The target is a DUF2255 family protein from Actinomycetes.

Target sequence: MTELWTPDDLQRIASADELQIAPRRTDGTLRRWVPIWVVCVDEQVYVRTWYRRNTGWFAHVLDSHRACVRVPGLQTDVSVEHVGTGSERLRADVDTAYRTKYARYGTSTVDQMVAPEAAATTLLLAREQDRLS

Starting binder sequence: QSEKEALRRFAIRTIDRIKRENPGLFDALLMQELLKFFERLFERKDEEDKDDEYIEFIVDVFLDYIEQ

Modelled complex:
């Protein structure tokens, strides 16, 4: 069952310029933390890559579907779903979120993250809650 | 002296240069600029297997750099 992000967690992620992601191996250990861009759309958290899909953090999360993420004030496990370009509405909303959040870097830089190749890499990060009860 | 030690020092100097030329870049963009620079140093994709190992090494150098 997918867990919703809390409003506080969404605020922490939205206000952070970058998120660090550490893909989780199948044996449960974490790989190295990698800084990436992150956007929030309709209480969901999305990331992309524009560089090399077959190596590094992106390839690892596609293989394991699990990672740990952190921003100031928040560190949590996530499940990773490759949603790709998605529907026309999803594509437009995620593109707009990148353009809004990262506008200060100029349109040339942000255009690379909203290009078709980057949009096809879109991942949805779903919060995983502790099972303690 | 090892080829990898020389490459590490070159990568660190390259990171320092990119940071000086682009003050205010966050780590995600800095890493991307570093990788684009090293990609331009390669001429042919026929060395794709070496590219993967090479890219992973450069990423590890970068991650070490920002952890200090």
């Amino acid at each position: 069952m997918t867990e919703l992000w809390t409003p506080d967690d969404l605020q922490r992620i939205a206000s952070a310029d970058e998120l660090q992601i550490a893909p989780r191996r199948t044996d449960g250990t974490l790989r190295r933390w990698v800084p990436i861009w992150v956007v929030c759309v309709d209480e969901q958290v999305y990331v992309r890559t524009w560089y090399r899909r077959n190596t590094g953090w992106f390839a690892h999360v596609l293989d394991s579907h699990r990672a740990c993420v952190r921003v100031p004030g928040l560190q949590t496990d996530v499940s990773v779903e490759h949603v790709g370009t998605g529907s026309e509405r999803l594509r437009a909303d995620v593109d707009t979120a990148y353009r809004t959040k990262y506008a200060r870097y100029g349109t040339s830089t942000v255009d690379q993250m909203v290009a078709p190749e980057a949009a096809a890499t879109t991942l949805l990060l779903a919060r995983e809650q502790d099972r303690l009860s | 002296q090892s080829e990898k030690e020389a490459l590490r020092r070159f990568a660190i100097r390259t990171i320092d240069r990119i940071k000086r030329e682009n003050p205010g870049l966050f780590d995600a963009l800095l890493m991307q600029e570093l990788l684009k620079f090293f990609e331009r140093l390669f001429e042919r994709k026929d060395e794709e297997d070496k590219d993967d190992e090479y890219i992973e090494f450069i990423v590890d150098v970068f991650l070490d750099y920002i952890e200090q």

All structures and effects on binding here are computed predictions, not measurements.

Q: The starting binder is our first reference. Its Phe26 rests on target Asp17 and Glu18, Asp27 lies near the like-charged Glu18, Leu29 covers target Trp37, Tyr105 and Thr109, and Met31 meets target Val34. With F26P/D27Y/L29A/M31L, would predicted binding stay the same?

A: No, it would increase, and this becomes the reference. Pro26 meets target Tyr105, Ala29 keeps only Trp37, and Leu31 grazes Trp50. Tyr27 retains a backbone hydrogen bond to target Glu18 without the charge repulsion, which may help, though no edit is tested alone.

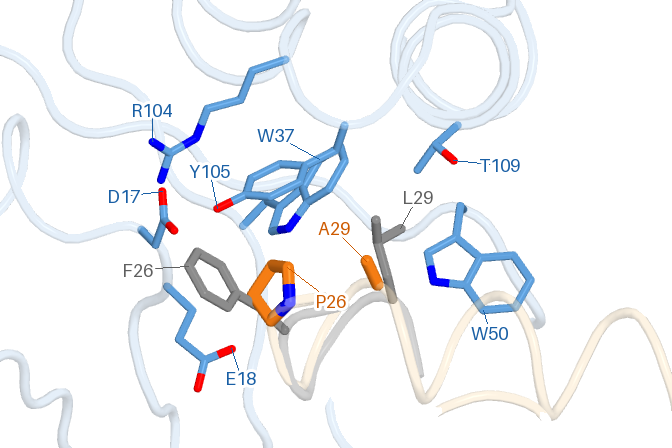
F26P and L29A near target Glu18, Trp37 and Tyr105, with old side chains gray, new ones orange and target residues blue. These views use one predicted model apiece and draw its polar contacts as dashes; the discussion ignores those that don't recur across predictions.

Q: Binder Glu56, in helix 3, leans on target Thr55. Following E56D, how does predicted binding compare with the reference?

A: It is better, and the edit is kept. The shorter acid only brushes target Thr55 and Gly56, so the contacts do not explain the gain.

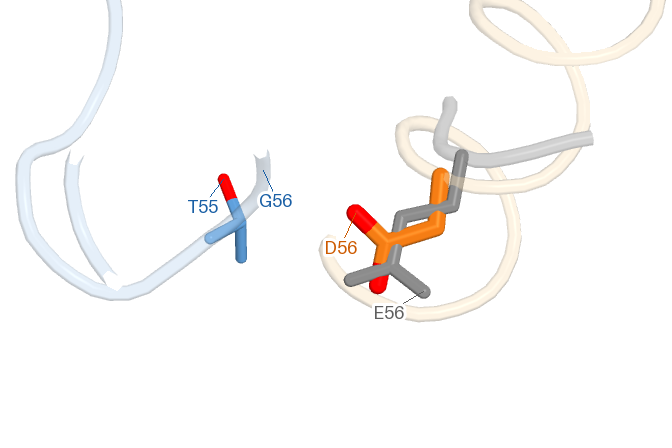
E56D beside target Thr55 and Gly56.

Q: Binder Lys36 touches target Trp50, Ile55 touches Tyr51, Asp56 brushes Thr55 and Gly56, and Leu63 sits on Arg32 and Val34. What is the predicted effect of K36Y/I55W/D56S/L63W?

A: Strongly negative, with no reliable placement of the binder. Three new aromatic side chains may crowd the interface, but their effects cannot be separated.

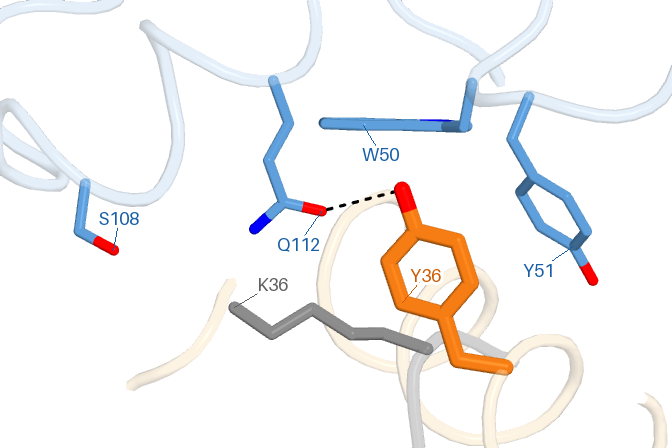
K36Y with target Trp50, Tyr51, Ser108 and Gln112.

Q: Binder Tyr27 lies on target Pro35, and Asp52 forms a salt bridge with target Arg52 and a hydrogen bond with Asn54. Asp56 and Leu63 sit as before. Would Y27W/D52G/D56Y/L63I leave predicted binding unchanged?

A: No, it would fall sharply, leaving the complex uncertain. Two acids near target Arg52 disappear, and glycine tends to loosen helices. Either could contribute.

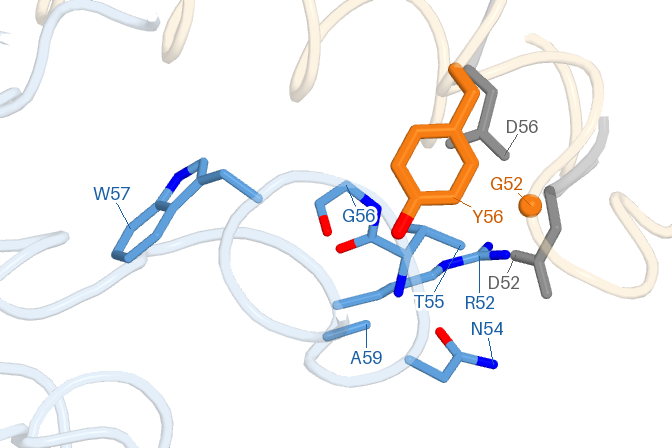
D56Y and D52G overlaid on the earlier pose, near target Arg52, Asn54 and Thr55.

Q: Binder Leu31 grazes target Val34, while Asp51 and Glu67 form salt bridges with target Arg52 and Arg32, respectively. How does L31I/D51T/E67I compare in predicted binding?

A: It is far worse. Both isoleucines settle on target Pro35, and Thr51 finds no lasting partner. The new nonpolar contacts apparently fail to replace the lost charge pairs.

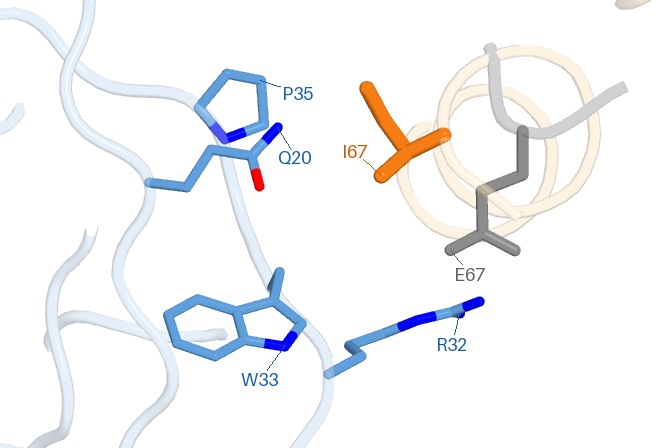
E67I near target Arg32 and Pro35.

Q: Binder Glu39 touches target Tyr51, Leu63 covers Arg32 and Val34, and Ile66 meets Pro35. What is the expected effect of E39N/L63D/I66M?

A: Strongly negative, and no dependable pose emerges. Aspartate might seem a partner for target Arg32, but it would put a charge against nonpolar Val34, one possible cause among the three edits.

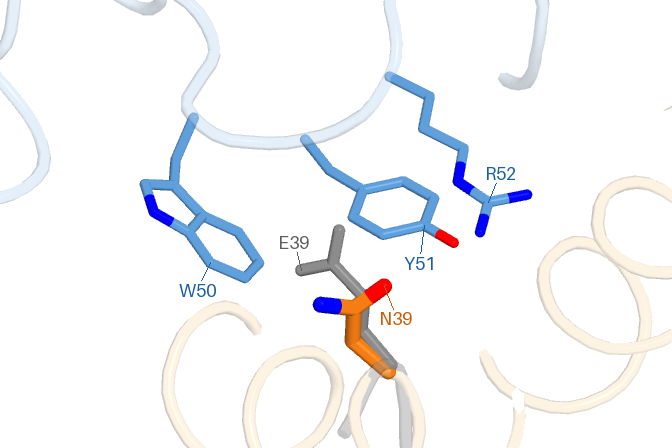
E39N overlaid on the earlier pose, near target Trp50, Tyr51 and Arg52.

Q: Binder Pro26, in the loop before helix 2, touches target Glu18 and Tyr105. Glu33 hydrogen-bonds to target Thr109, and Asp64 pairs with Arg32. Would predicted binding hold steady with P26M/E33Q/D64E?

A: No, it would drop steeply. Met26 adds target Asp17, but Gln33 only skims Thr109, Glu64 loses the salt bridge, and binder Ala28 and Ala29 leave target Trp37. Keeping a charge need not keep its pairing.

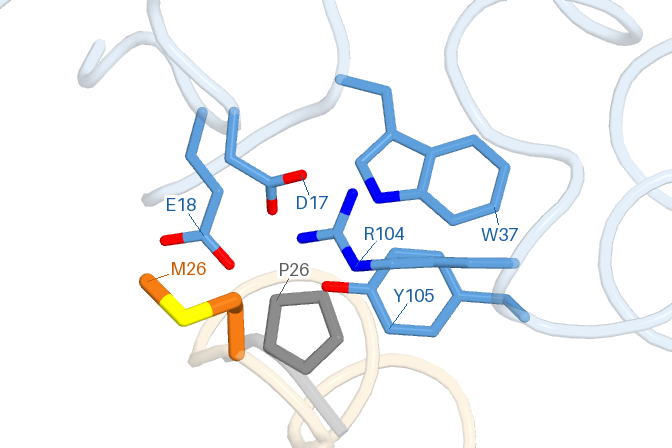
P26M near target Asp17, Glu18 and Tyr105.

Q: Binder Tyr27 rests on target Pro35, Ala29 on Trp37, and Ile55 on Tyr51. Following Y27N/A29S/I55L, how does predicted binding compare?

A: It is much worse. Asn27 keeps the same partners and Ser29 hydrogen-bonds to target Trp37, but Leu55 has no steady contact. The new bond may be poor compensation for lost nonpolar surface.

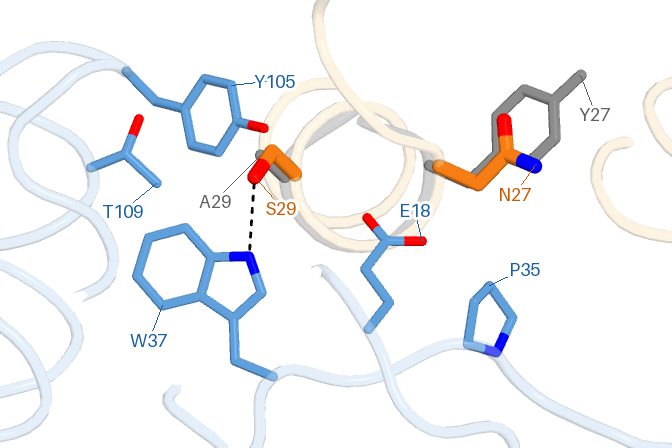
Y27N and A29S near target Glu18, Pro35 and Trp37.

Q: Binder Ala28 nestles among target Glu18, Pro35, Ile36 and Trp37. Pro26 touches target Glu18 and Tyr105, Ile55 touches Tyr51, and Leu63 touches Arg32 and Val34. What does P26L/A28E/I55T/L63F do to predicted binding?

A: The effect is strongly negative, with no convincing complex. Glu28 would bring bulk and a like charge close to target Glu18, although the other edits may matter as much.

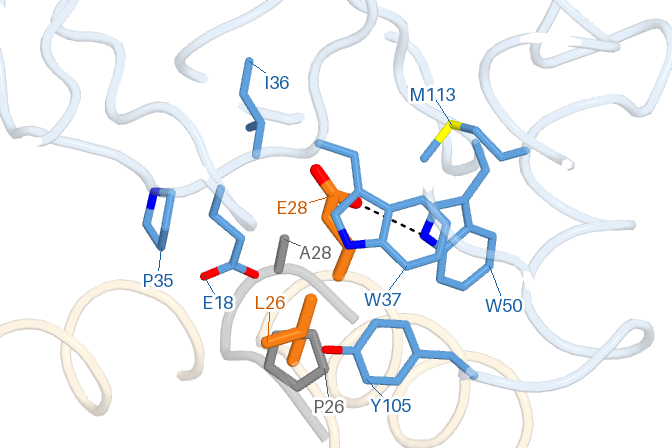
A28E and P26L near target Glu18, Pro35, Ile36 and Tyr105.

Q: Binder Leu63 lies against target Arg32 and Val34. If L63Y were the only difference, would predicted binding remain the same?

A: No, it would decrease greatly, and the pose becomes unreliable. This edit suffices by itself, suggesting that the site fits leucine's shape better than a large ring with a hydroxyl.

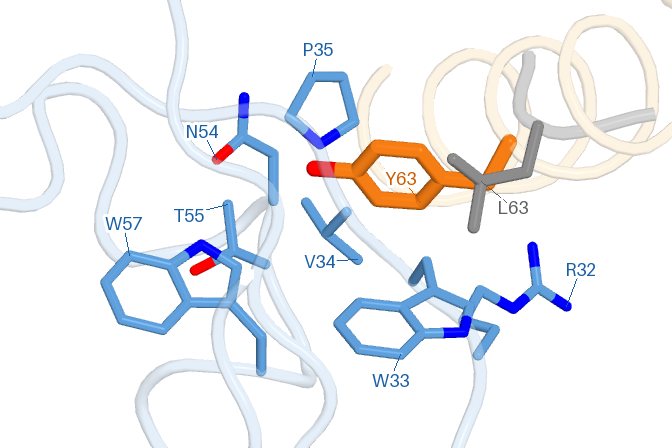
L63Y near target Arg32, Trp33 and Val34.

Q: Binder Glu33 hydrogen-bonds to target Thr109, Leu35 touches Tyr51, and Leu63 meets Arg32 and Val34. How does E33S/L35I/L63M compare in expected binding?

A: It is far worse. Ser33 loses its partner, Ile35 stays on target Tyr51, and Met63 trades target Val34 for Pro35. Contacts with target Glu18, Trp37 and Trp50 also slip elsewhere, perhaps because the binder sits differently.

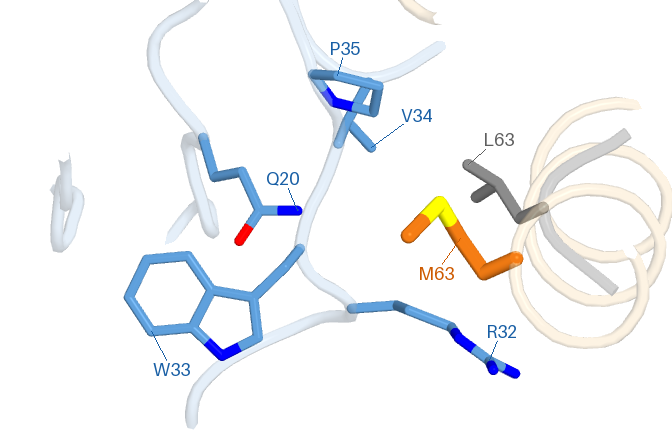
L63M near target Arg32, Val34 and Pro35.

Q: Binder Ala29, early in helix 2, touches target Trp37. What is the predicted effect of A29E?

A: Strongly negative, with no trustworthy binding pose. The starting design accommodates leucine here, so charge beside the aromatic ring is a likelier problem than size alone.

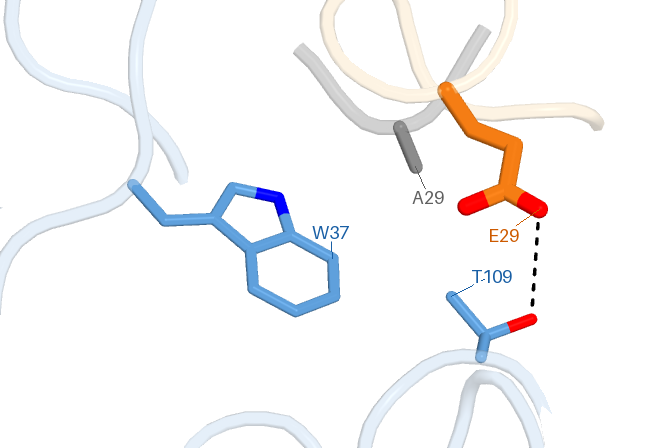
A29E beside target Trp37 and Thr109.

Q: Binder Arg17, in helix 1, has no steady target contact, while Leu35 and Glu39 both touch target Tyr51. With R17Q/L35A/E39V, would predicted binding stay the same?

A: No, it would increase, giving a new reference. Ala35 touches target Trp50 and Tyr51, Val39 meets Trp50, and Gln17 stays clear. Binder Ala29 also shifts from target Trp37 to Tyr105. Small nonpolar side chains may let helix 2 settle against the rings, though the credit cannot be divided.

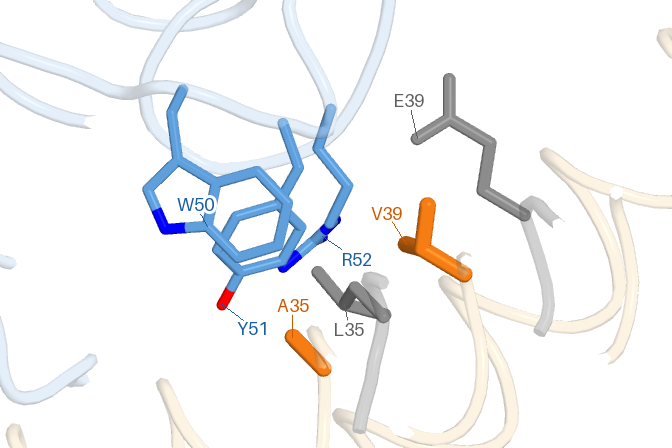
E39V and L35A near target Trp50 and Tyr51.

Q: Binder Asp56 now pairs with target Arg52 and hydrogen-bonds to Thr55. Leu63 covers target Arg32 and Val34, and Glu67 pairs with Arg32. Following D56K/L63V/E67S, how does predicted binding compare?

A: It is far worse, and the binder's placement is uncertain. Both salt-bridging acids are gone and Lys56 would face a positive arginine, a plausible cause alongside the smaller Val63.

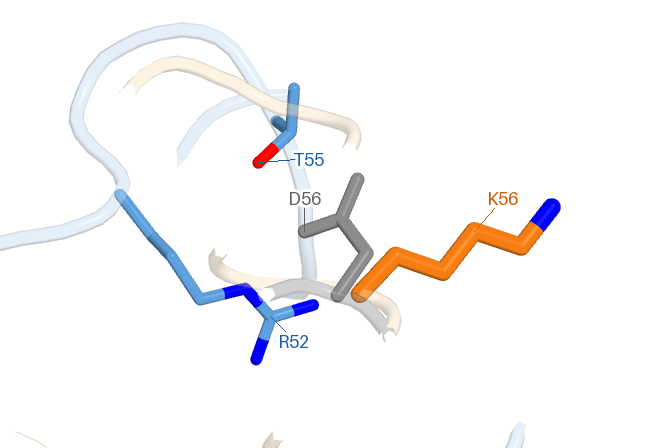
D56K overlaid on the earlier pose, beside target Arg52 and Thr55.

Q: Binder Ala11, in helix 1, makes no lasting target contact. What is the predicted effect of A11T?

A: Neutral, and the reference stays. Thr11 is also away from the interface, which probably explains the indifference, although binder Leu31 loses contact with target Pro35.

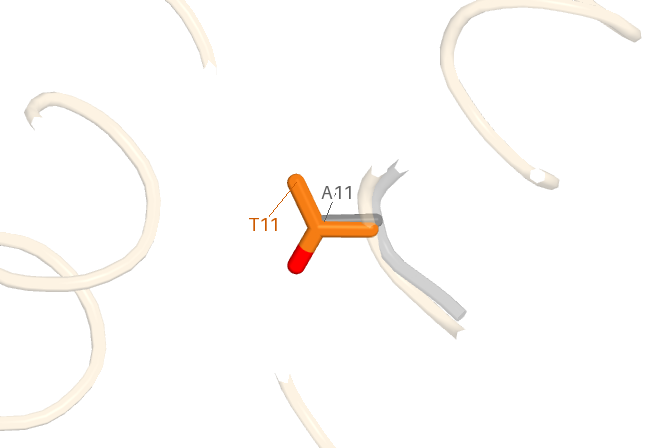
A11T, with no target residue close enough to draw.

Q: Binder Gln32 touches target Trp37 and Thr109 and hydrogen-bonds to Trp50. Lys36 touches target Trp50 and hydrogen-bonds to Ser108 and Thr109, while Asp51 now lacks a steady partner. Would Q32N/K36L/D51Y leave predicted binding unchanged?

A: No, it would increase, and the edits are kept. Asn32 preserves its contacts, and Leu36 lies against target Trp50, Ser108, Thr109 and Gln112. Binder Tyr51 rests on target Tyr51 and hydrogen-bonds to its backbone. The added packing may outweigh the hydrogen bonds lost at binder positions 33 and 36, but no edit is isolated.

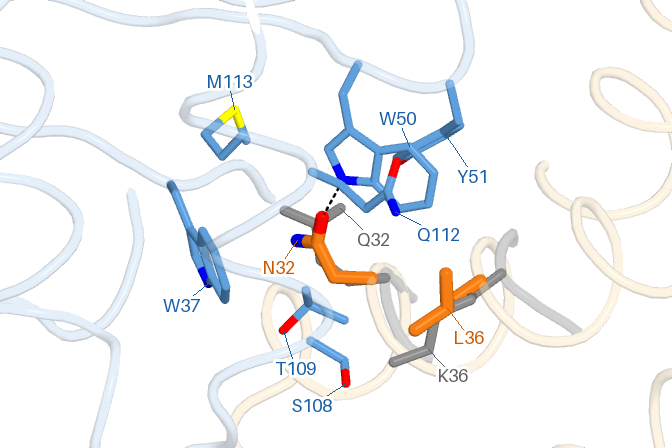
Q32N and K36L near target Trp37, Trp50, Thr109 and Gln112.

That variant is the best overall, with a confidently modelled interface and far better predicted binding than the start. It carries F26P/D27Y/L29A/M31L, E56D, R17Q/L35A/E39V and Q32N/K36L/D51Y.

Final binder sequence: QSEKEALRRFAIRTIDQIKRENPGLPYAALLNELALFFVRLFERKDEEDKYDEYIDFIVDVFLDYIEQ

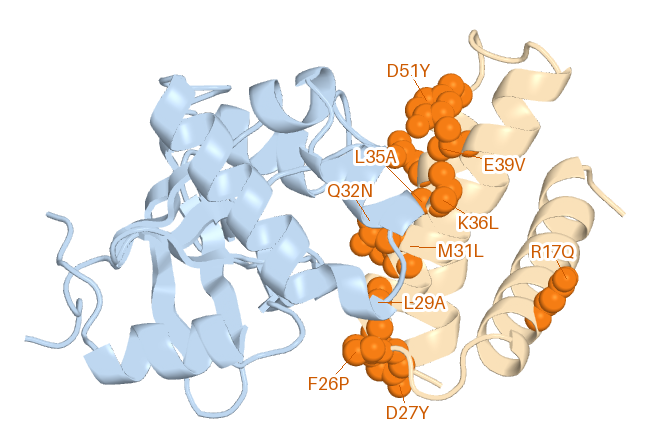
The final complex, with the target pale blue, the binder pale orange and side chains that differ from the start as orange spheres.

Around the start of binder helix 2, the predictions favor Pro26 by target Tyr105, an uncharged Tyr27 by Glu18 and Pro35, and alanines at 28 and 29. Further along, they favor a hydrogen bond from binder Asn32 to target Trp50, with nonpolar Ala35, Leu36 and Val39 around that ring. Most of these choices come from grouped edits, so their individual worth is uncertain.

On helix 3, the predictions favor binder Tyr51 and Ile55 against target Tyr51, and Leu63 on target Arg32 and Val34. Acids suit the target's arginines: binder Asp56 for Arg52, and Asp60, Asp64 and Glu67 for Arg32.

The clearest things to avoid are glutamate at binder position 29 and tyrosine at 63, each enough alone to cause a large predicted loss. Every variant replacing Leu63, or giving up a salt bridge to target Arg32, also fares much worse in the predictions.